Sequence changes in an antibody Fv against the MoaD subunit of molybdopterin synthase

The target was the bacterial molybdopterin synthase subunit MoaD, and the binder was an antibody Fv made of a VH and a VL domain, each numbered sequentially from its first residue.

Target sequence: MATVIIPTPLRKFTNNTAKLEVKAENIQQTVDELTLNFPDLKKHLLDEKGQIRSFVNIFVGNDDIRDLQQEQTSVKTDTVISIVPAIAGGYA

Starting binder: VH: DVKLVESGGGLVKLGGSLKLSCAASGFNFRFSTMSWVRQTPEKRLELVAVIDPNSRKIYYPDTVKGRFTISRDNAQNTLYLQMSSLKSEDTALYYCARLEQYFEIYIDYWGQGTTLTVSS VL: DVVMTQTPLSLPVSLGDQASISCRSSQSLLNEEGDNALHWYLQKPGQSPKLLIYKVSDRASGVPDRFSGSGSGTDFTLKISRVEAEDLGVYFCSQGRKLPITFGGGTKLEIK

A model of the two together, with the target as the first chain:
């Protein structure tokens, strides 16, 4: 199972869990499993079109998936996936 | 334990340049939002710069935009501030700071600070 | 930029007194999640600032429960129920709703 590291501000939506295990073959499947298991997390990871929000960074190891294959980036048993908030320039 | 240790401060002439460094340890620097905050001689606190973990998003207030450059070396766990075209108003104690953000923005750790004095 | 106004600028107290510090913002600090992005820092003499309270009322790790925060929108208060010598220093409020984050001018808590 791959490991997903949840950022501190979002841990309240994962029962205060910092590290989660997922069975996934890519980042799309990882996000699908997370939002299925933790529905309140969905609006914080995905926009209304189901795409990863621009204010969310996802890393495989030390690499941003935007520099890899995006949602199709491979995930293996020893993969560590880090979800990291980006600077939000937004005011409501 | 989280540690943020600034260095590189000193006395610099008007219009001069100086580079500050901040050595980070005790946390995952690679995935942390980092910033510089300064405290003026009048004791007022001011944000100087913010940088994302991957350096893709950077923020500067207008007072330093175009003169200061924040950067980071994630392999060495080091944050930098390159300052140029220094003005007397830049005299301050400069803190390295870790930001928590997403819903709201706050500093959860401050370094000890390093002093910049800009002389005429 | 959001302007943060603290009162009083100086607050002389006796040890054991209750202390109250006011912070006002020029704009509402309420975010879309229903939280107010108002934070408090304490700078003890000769030290750097440290996080004291975040999101109005949440105490940072190691902060005793004699510190409490309240308020919403544009008006916020920090209270210390029984001042101890270790509480002396300068208190800053800060807004984290918008970049640049901005700080109040500080309130110096000092012994009479």
């Amino acid at each position: 199972m791959a490991t997903v590291i949840i950022p501190t501000p979002l841990r309240k939506f994962t029962n205060n869990t910092a590290k989660l295990e997922v069975k996934a073959e890519n980042i799309q499947q990882t996000v699908d499993e997370l939002t299925l298991n933790f529905p309140d997390l969905k609006k914080h990871l995905l926009d209304e079109k189901g795409q990863i929000r621009s204010f969310v960074n996802i890393f495989v190891g030390n690499d941003d998936i935007r520099d890899l294959q995006q949602e199709q980036t491979s995930v293996k048993t020893d993969t560590v996936i880090s979800i990291v908030p980006a600077i939000a320039g937004g005011y409501a | 334990d989280v540690k943020l240790v600034e260095s590189g401060g000193g006395l610099v002439k008007l219009g001069g340049s100086l580079k500050l460094s901040c050595a980070a340890s005790g946390f995952n620097f690679r995935f942390s939002t980092m910033s510089w905050v300064r405290q003026t001689p009048e004791k007022r606190l001011e944000l100087v710069a913010v940088i994302d973990p991957n350096s893709r998003k950077i923020y500067y207030p207008d007072t330093v935009k175009g003169r200061f450059t924040i950067s980071r070396d994630n392999a060495q766990n080091t944050l930098y501030l390159q300052m140029s075209s220094l003005k007397s108003e830049d005299t301050a104690l400069y803190y390295c700071a870790r930001l928590e953000q997403y819903f709201e923005i706050y500093i959860d750790y401050w370094g000890q600070g390093t002093t910049l004095t800009v002389s005429s | 930029d959001v302007v943060m106004t603290q009162t009083p600028l100086s607050l002389p107290v006796s040890l054991g007194d209750q202390a109250s510090i006011s912070c006002r913002s020029s704009q509402s600090l309420l975010n879309e999640e229903g939280d107010n992005a108002l934070h408090w820092y304490l700078q003890k003499p000769g030290q750097s600032p440290k996080l004291l309270i975040y999101k109005v009322s949440d105490r940072a790790s190691g902060v005793p429960d004699r510190f409490s925060g309240s308020g919403s929108g544009t008006d916020f208060t920090l209270k210390i129920s029984r001042v101890e010598a270790e509480d002396l220093g300068v208190y800053f409020c800060s807004q984290g709703r918008k970049l640049p984050i901005t700080f109040g001018g500080g309130t110096k808590l000092e012994i009479k």

The structures and the effects on binding described here were all computed, never measured; they are best read as a prediction model's reasonable guesses.

The first mutant carried a single swap in CDR-H2 of the starting design, VH Asp52Val. In the parent, Asp52 lay against the target's Ala86 and Ile87, and its side chain hydrogen-bonded to the backbone of Ile87. Computed binding went down, so the parent was kept. Val52 still touched Ala86, but the hydrogen bond was gone, and two neighbors lost contacts as well: VH Arg56 its salt bridge with Asp64, and VH Lys57 its packing on Ile87. A new contact between VL Leu99 and Ile87 did not make up for this. The likely reason is that valine, having no polar group, could not replace the hydrogen bond.

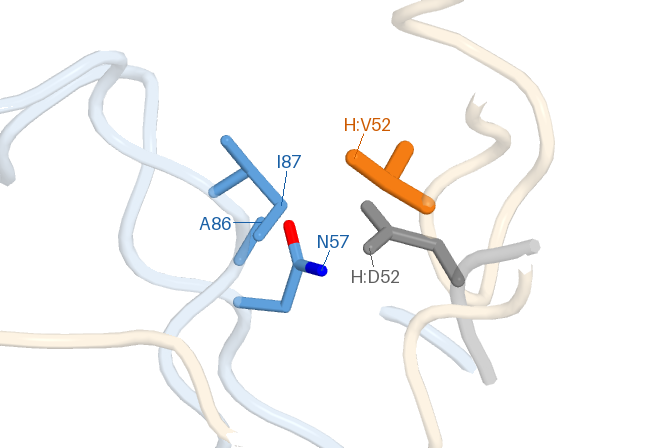
Close-up of VH Asp52Val, with the old side chain in gray, the new one in orange, and the target's Asn57, Ala86 and Ile87 in blue. Throughout, dashed lines are the polar contacts of just the one model drawn; the discussion ignores those that don't recur across predictions.

Next came a double mutant of the same parent, VH Arg56Leu/Phe103Arg. Arg56, in CDR-H2, formed salt bridges with the target's Asp64 and Asp67. Phe103, in CDR-H3, sat among Pro9, Leu10, Phe13 and His44, a largely nonpolar patch on the target's helices. With both swaps in place, computed binding went down sharply, and the parent stayed. The model no longer settled on a trustworthy placement, so there were no new contacts to interpret. One swap removed a positive charge that had faced two acids, and the other put a positive charge where an aromatic ring had been. Either could have done the harm, and this mutant cannot say which.

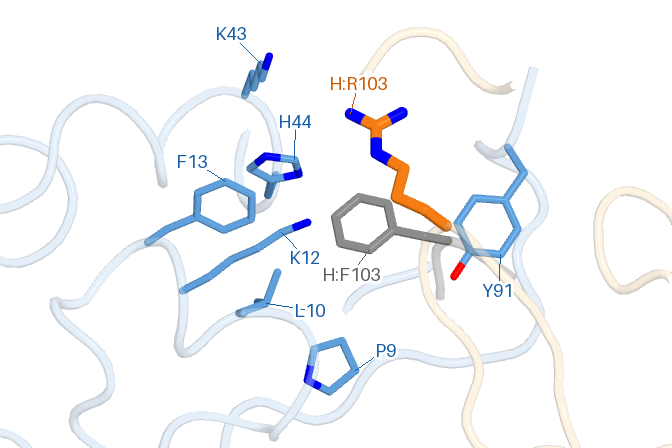
Close-up of VH Phe103Arg, with the target's Pro9, Leu10, Phe13 and His44 among the residues drawn.

The following mutant paired a swap in each chain, VH Arg56Ile and VL Glu32Leu. Arg56 was again the residue bridging Asp64 and Asp67, while Glu32, in CDR-L1, rested against the target's Ala92. Computed binding again went down by a large margin, leaving the parent in place. The predicted docking was too uncertain to show what Ile56 or Leu32 touched. Isoleucine cannot pair with acids, which probably mattered, but the share owed to the VL swap remained unknown.

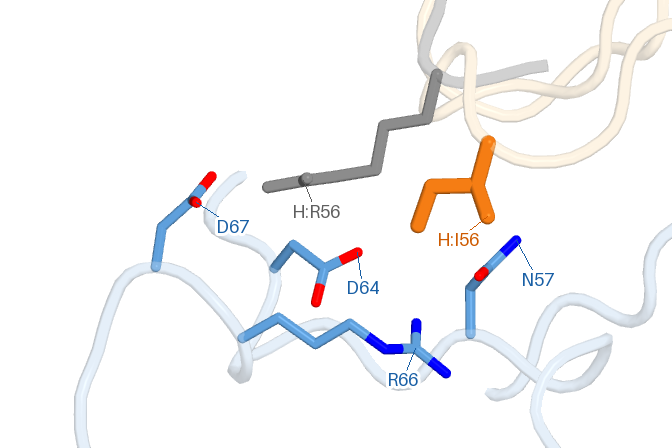
Close-up of VH Arg56Ile, with the target's Asn57, Asp64, Arg66 and Asp67.

VH Pro53Glu was tried alone. Pro53, in CDR-H2, made only a glancing contact with the target's Val84. The mutant's computed binding went down, and the parent was retained. Glu53 did find partners of its own: it hydrogen-bonded to Asn57 and lay against Phe59 and Val84. It also came near Asp64, which carries the same negative charge. Elsewhere, VH Asp52 lost both its contact with Ala86 and its hydrogen bond to the backbone of Ile87, and VH Phe103 drew away from Pro9, although VH Gln101 gained a contact with Ile87. Repulsion between the two acids offers a plausible explanation, and the mutant showed that added contacts at one position can coincide with losses at others.

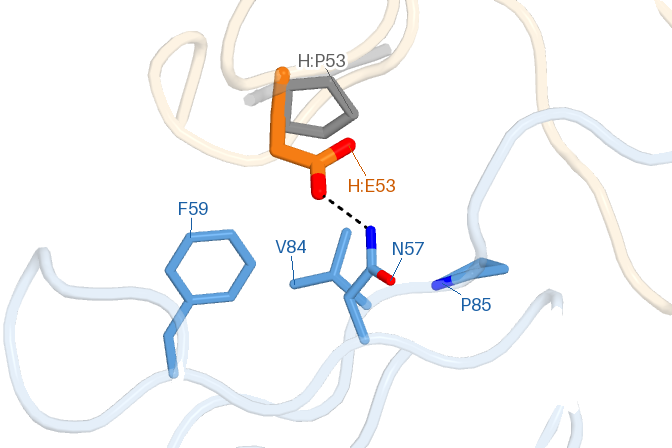
Close-up of VH Pro53Glu, with the target's Asn57, Phe59, Val84 and Pro85.

Attention then moved to CDR-L3 with VL Lys98Ile. Lys98 had only a slight contact with the target's Tyr91. Computed binding hardly moved, and the parent was not replaced. Ile98 had no lasting contact with the target, while VH Gln101 picked up one with Ile87 and VH Tyr102 one with Val56. A side chain that contributes little can probably be exchanged at little cost, which would fit this result.

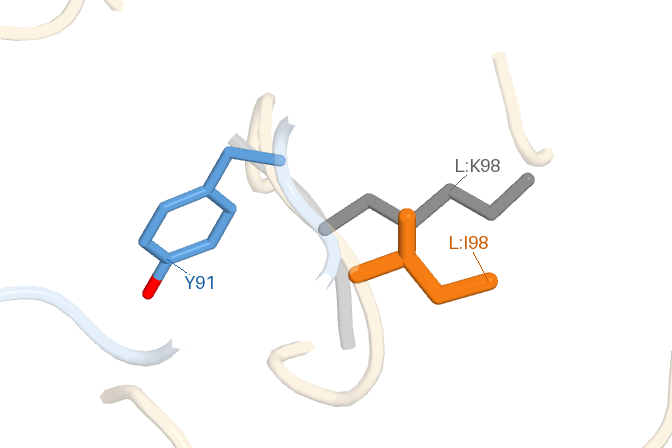
Close-up of VL Lys98Ile, with the target's Tyr91.

The next mutant returned to CDR-H2 with VH Asp52Arg, replacing the same aspartate that touched Ala86 and Ile87 and hydrogen-bonded to the backbone of Ile87. This time computed binding went down steeply, and the parent was carried on. No dependable placement of Arg52 emerged. Arginine is much longer than aspartate and carries the opposite charge, so it probably could not be accommodated in the same small space.

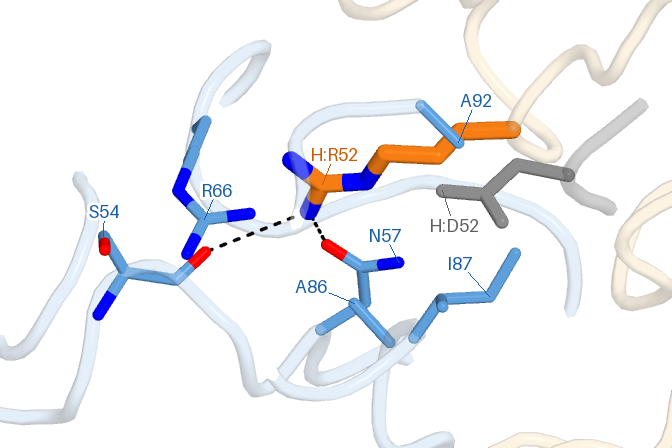
Close-up of VH Asp52Arg, with the target's Ser54, Asn57, Arg66, Ala86, Ile87 and Ala92.

VH Asp52Phe put an aromatic ring at that position, where the parent's aspartate had its contacts with Ala86 and Ile87. Computed binding went down just as heavily, so the parent held its place. Here too the model gave no firm docking from which to read contacts. Phenylalanine is both bulkier than aspartate and unable to form its hydrogen bond, and either property could account for the drop.

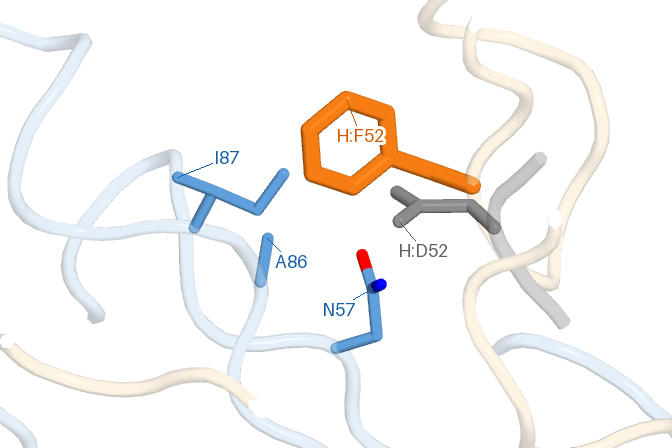
Close-up of VH Asp52Phe, with the target's Asn57, Ala86 and Ile87.

Two CDR-H2 residues changed together in VH Val50Lys/Arg56His. Val50 lay against the target's Ile87, and Arg56 held its salt bridges with Asp64 and Asp67. The double mutant's computed binding went down greatly, and the parent remained. Neither new side chain could be placed with any assurance. Lysine brought a charge to a spot where valine had met a nonpolar residue, and histidine is shorter than arginine and often uncharged. Both swaps are plausible causes, and nothing here separated them.

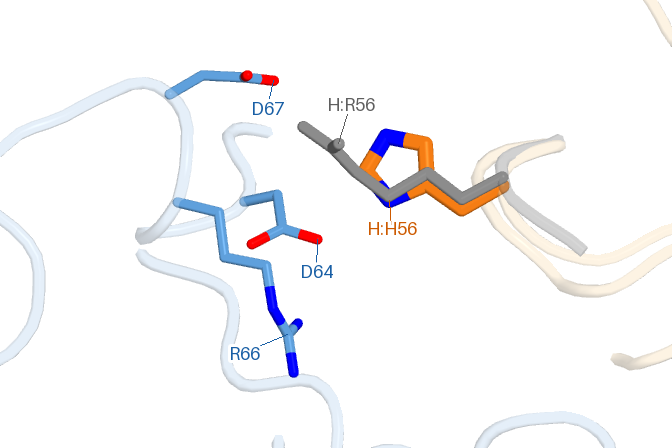
Close-up of VH Arg56His, laid onto the earlier design's pose, with the target's Asp64, Arg66 and Asp67.

Another CDR-H2 pair followed, VH Asp52Tyr/Pro53Phe. Asp52 had its contacts with Ala86 and Ile87, including the backbone hydrogen bond, and Pro53 only grazed Val84. Computed binding went down by a wide margin, and the parent was kept. The prediction offered no reliable view of the new interface. Two large aromatic rings replaced two smaller side chains, so crowding is a reasonable suspicion, though the effect of each ring stayed hidden.

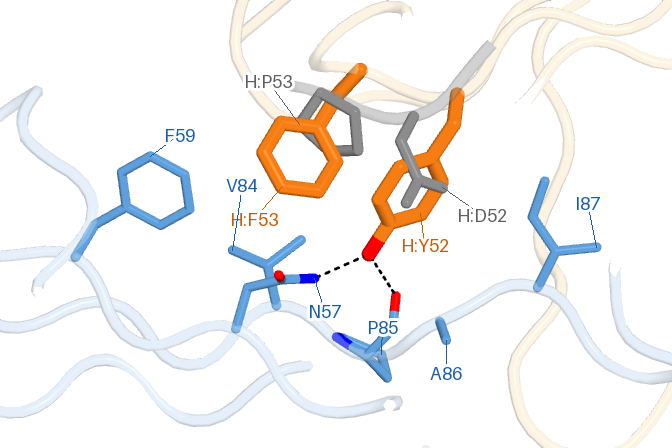
Close-up of VH Asp52Tyr/Pro53Phe, with the target's Asn57, Phe59, Val84, Pro85, Ala86 and Ile87.

In CDR-H1, VH Phe31Val replaced an aromatic ring that lay across the target's Phe59, Ser82 and Val84. The mutant's computed binding went down, and the parent was left as it was. Val31 kept Phe59 and Val84 but lost Ser82. VH Pro53 now reached Phe59, and VH Gln101 reached Ile87, yet these gains did not bring an improvement. Valine is smaller than phenylalanine and has no ring, so it probably covered less of this surface.

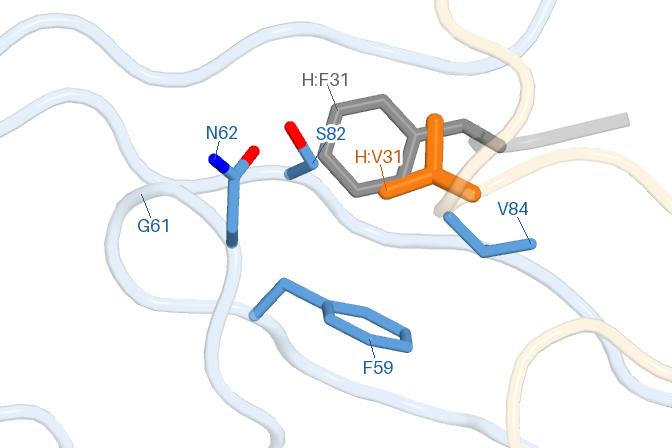
Close-up of VH Phe31Val, with the target's Phe59, Gly61, Asn62, Ser82 and Val84.

VH Gln101Val came next, in CDR-H3. The side chain of Gln101 hydrogen-bonded to the backbone of the target's Pro85, Ala86 and Ala88. Computed binding went up, and this mutant became the parent. Val101 gave up those hydrogen bonds and lay against Pro85 instead. The trade suggests that a compact nonpolar side chain suited this nonpolar stretch better than a polar one, even one with partners.

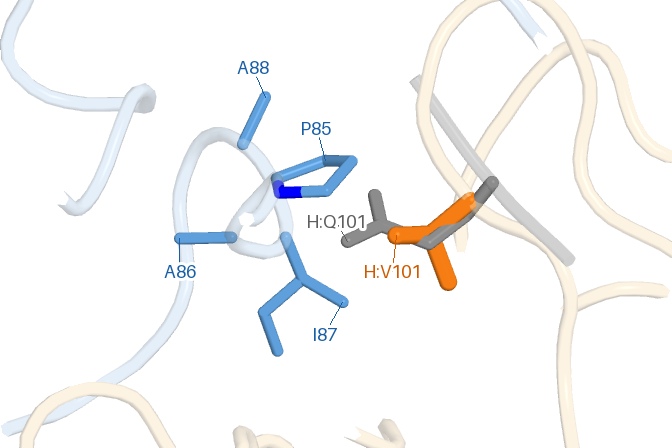
Close-up of VH Gln101Val, with the target's Pro85, Ala86, Ile87 and Ala88.

On this new parent, VH Thr33Asp was tested in CDR-H1. Thr33 had only light contact with the target's Pro85 and Ile87. Computed binding went down, and the Val101 parent stayed. Asp33 touched Pro85, Ala86 and Ile87 just as lightly. VH Val101 gained a contact with Ala86, but VH Arg30 lost its contact with Asn62. A negative charge had been added beside nonpolar residues without gaining a polar partner there, which may be why the swap did not suit.

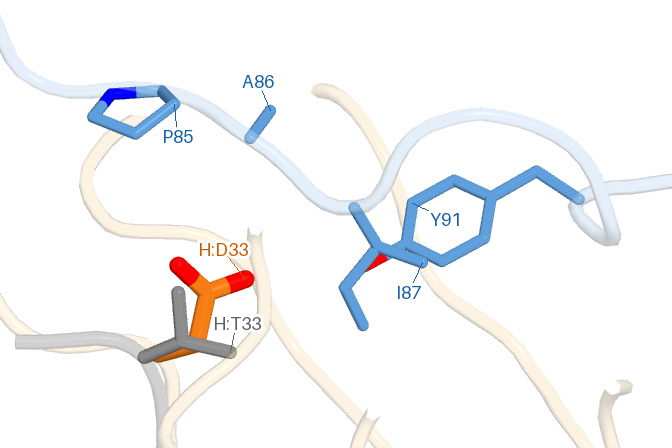
Close-up of VH Thr33Asp, with the target's Pro85, Ala86, Ile87 and Tyr91.

The next mutant combined VH Phe31Leu in CDR-H1 with VH Asp52Tyr in CDR-H2. Phe31 still covered Phe59, Ser82 and Val84, and Asp52 lay against Ala86. Computed binding went down severely, so the parent did not change. The model could not commit to a placement for either new residue. The pair swapped a ring for a smaller, nonaromatic side chain at one site and a small acid for a large ring at the other, and the blame could not be divided between them.

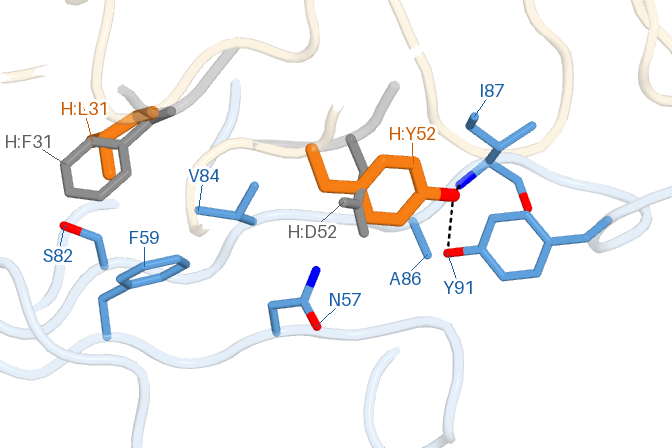
Close-up of VH Phe31Leu/Asp52Tyr, with the target's Phe59, Ser82, Val84, Ala86 and Ile87 among the residues drawn.

VH Phe31Val was then made again, now in the parent with Val101. Phe31 had the same three neighbors as before, Phe59, Ser82 and Val84. Computed binding went down here too, and the parent was kept. Val31 held on to Val84 alone, and VH Tyr102 lost its contact with His44. The repeat in a second background agreed with the earlier inference that the smaller side chain covered too little of the target.

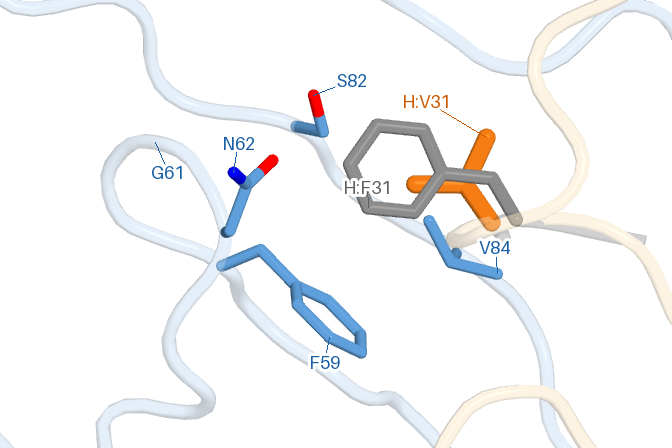
Close-up of VH Phe31Val in the parent carrying Val101, with the target's Phe59, Gly61, Asn62, Ser82 and Val84.

A double mutant, VH Lys57Arg/Tyr102Phe, joined CDR-H2 and CDR-H3. Lys57 lay against the target's Ile87. Tyr102 sat among Pro9, Leu10, His44, Phe55 and Pro85, with hydrogen bonds to His44 and its backbone. Computed binding went up, and the mutant became the new parent. Arg57 hydrogen-bonded to Ser54 and to the backbone of Ile87. Phe102 lost the hydrogen bonds but kept all of tyrosine's packing and added Val56. VH Val101 also gained Ala86, while VH Phe103 lost Lys12 and VL Lys55 came near that lysine, a pairing of like charges. Arginine's extra hydrogen bonding and phenylalanine's fit to a mostly nonpolar pocket are both sensible explanations, but the two swaps were never tested apart.

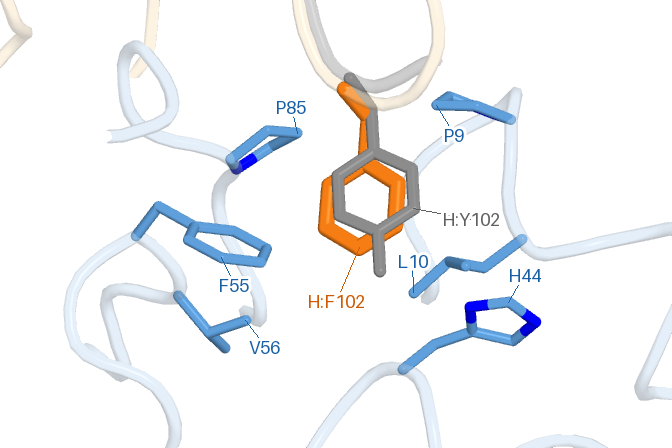
Close-up of VH Tyr102Phe, with the target's Pro9, Leu10, His44, Phe55, Val56 and Pro85.

Built on that parent, the next mutant was VH Arg30Tyr/Asp52Met. Arg30, in CDR-H1, lay against the target's Asn62, and Asp52 packed on Ala86 while hydrogen-bonding to the backbone of Ile87. Computed binding went down dramatically, and the parent carried over unchanged. The modelled complex was too unsure for its contacts to be read. Methionine could not have supplied aspartate's hydrogen bond, a likely part of the problem, but the role of Tyr30 was not isolated.

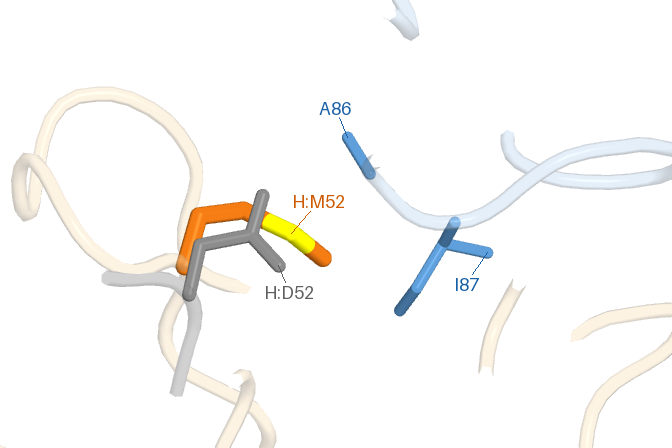
Close-up of VH Asp52Met, with the target's Ala86 and Ile87.

VH Asn54Thr was a single swap in CDR-H2. Asn54 hydrogen-bonded to the target's Asp64. Computed binding went up, and the mutant was adopted as the parent. Thr54 no longer made that hydrogen bond and instead lay against Phe59. Two contacts elsewhere disappeared, VH Thr33 with Ile87 and VH Phe102 with Val56. Threonine's methyl group probably suited the aromatic Phe59 better than asparagine's wholly polar end did.

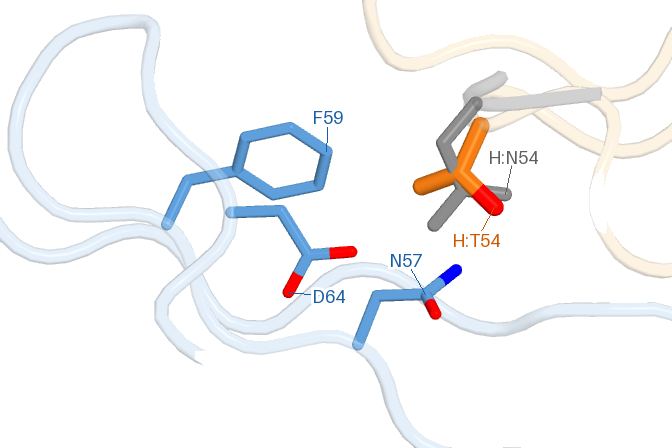
Close-up of VH Asn54Thr, with the target's Asn57, Phe59 and Asp64.

VH Ile105Pro was tried on this parent. Ile105, in CDR-H3, had no lasting contact with the target. Computed binding went down very strongly, and the parent stayed. Pro105 actually gained a contact with Ile87, and VL Glu33 formed a salt bridge with Lys43, while VH Phe103 lost Phe13. These contacts do not explain so large a drop. Proline restricts the backbone, so a disturbed CDR-H3 loop is possible, though that remains a guess.

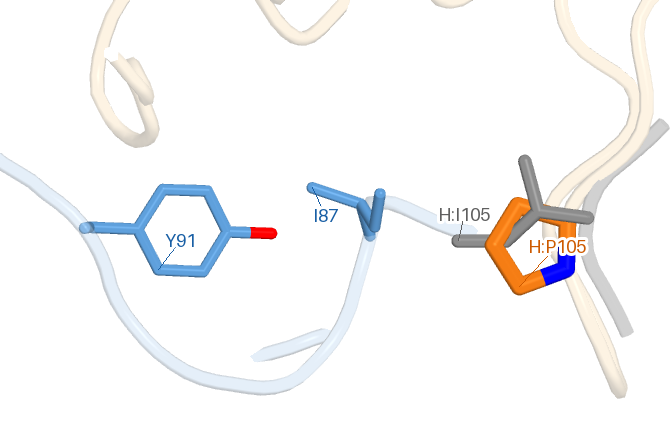
Close-up of VH Ile105Pro, with the target's Ile87 and Tyr91.

The best design overall was therefore the Asn54Thr mutant, which also carried Gln101Val and Lys57Arg/Tyr102Phe, all in VH. Its computed binding was far above that of the starting design, and the model was confident of its interface.

Final binder: VH: DVKLVESGGGLVKLGGSLKLSCAASGFNFRFSTMSWVRQTPEKRLELVAVIDPTSRRIYYPDTVKGRFTISRDNAQNTLYLQMSSLKSEDTALYYCARLEVFFEIYIDYWGQGTTLTVSS VL: DVVMTQTPLSLPVSLGDQASISCRSSQSLLNEEGDNALHWYLQKPGQSPKLLIYKVSDRASGVPDRFSGSGSGTDFTLKISRVEAEDLGVYFCSQGRKLPITFGGGTKLEIK

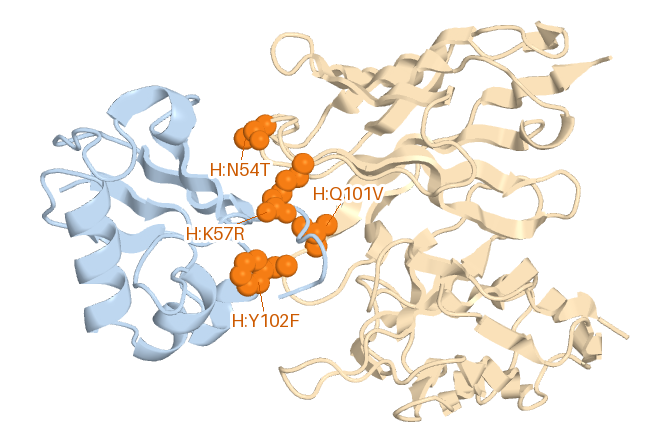
The whole final complex, with the target in pale blue, the binder in pale orange, and the side chains that differ from the start as orange spheres.

Taken together, the predictions favor a binder that meets this target mainly through VH, with nonpolar side chains over its nonpolar surface and a few well-placed charges at the edge. In CDR-H3, position 101 favors a compact nonpolar residue: valine did better than glutamine against Pro85, Ala86 and Ile87. Aromatic rings at 102 and 103 cover Pro9, Leu10 and His44. Phenylalanine at 102 is supported only together with Arg57, and the warning against arginine at 103 comes only from a double mutant. Proline at 105 is best avoided, even though that residue hardly meets the target.

In CDR-H1, position 31 favors phenylalanine over Phe59, Ser82 and Val84, since valine lowered computed binding in two backgrounds. An acid at 33 is also disfavored. In CDR-H2, position 52 calls for aspartate, small and able to hydrogen-bond to the backbone of Ile87. Valine, arginine and phenylalanine each did worse there alone, and tyrosine and methionine appeared only in mutants that failed to improve. Position 54 favors threonine against Phe59. Arginine at 56 answers the acidic pair Asp64 and Asp67, and every mutant lacking it fell sharply, though always with a second swap present. Arginine at 57 can hydrogen-bond to Ser54 and Ile87, with the same doubt about shared credit. A new acid near Asp64, as at position 53, is better avoided.

VL plays a smaller part in the predicted interface, and the one VL swap tested alone made little difference. The broader lesson is that hydrogen bonds are not all worth the same: the predictions favored giving some up at 54 and 101 for better nonpolar contact, yet losing aspartate at 52 never helped.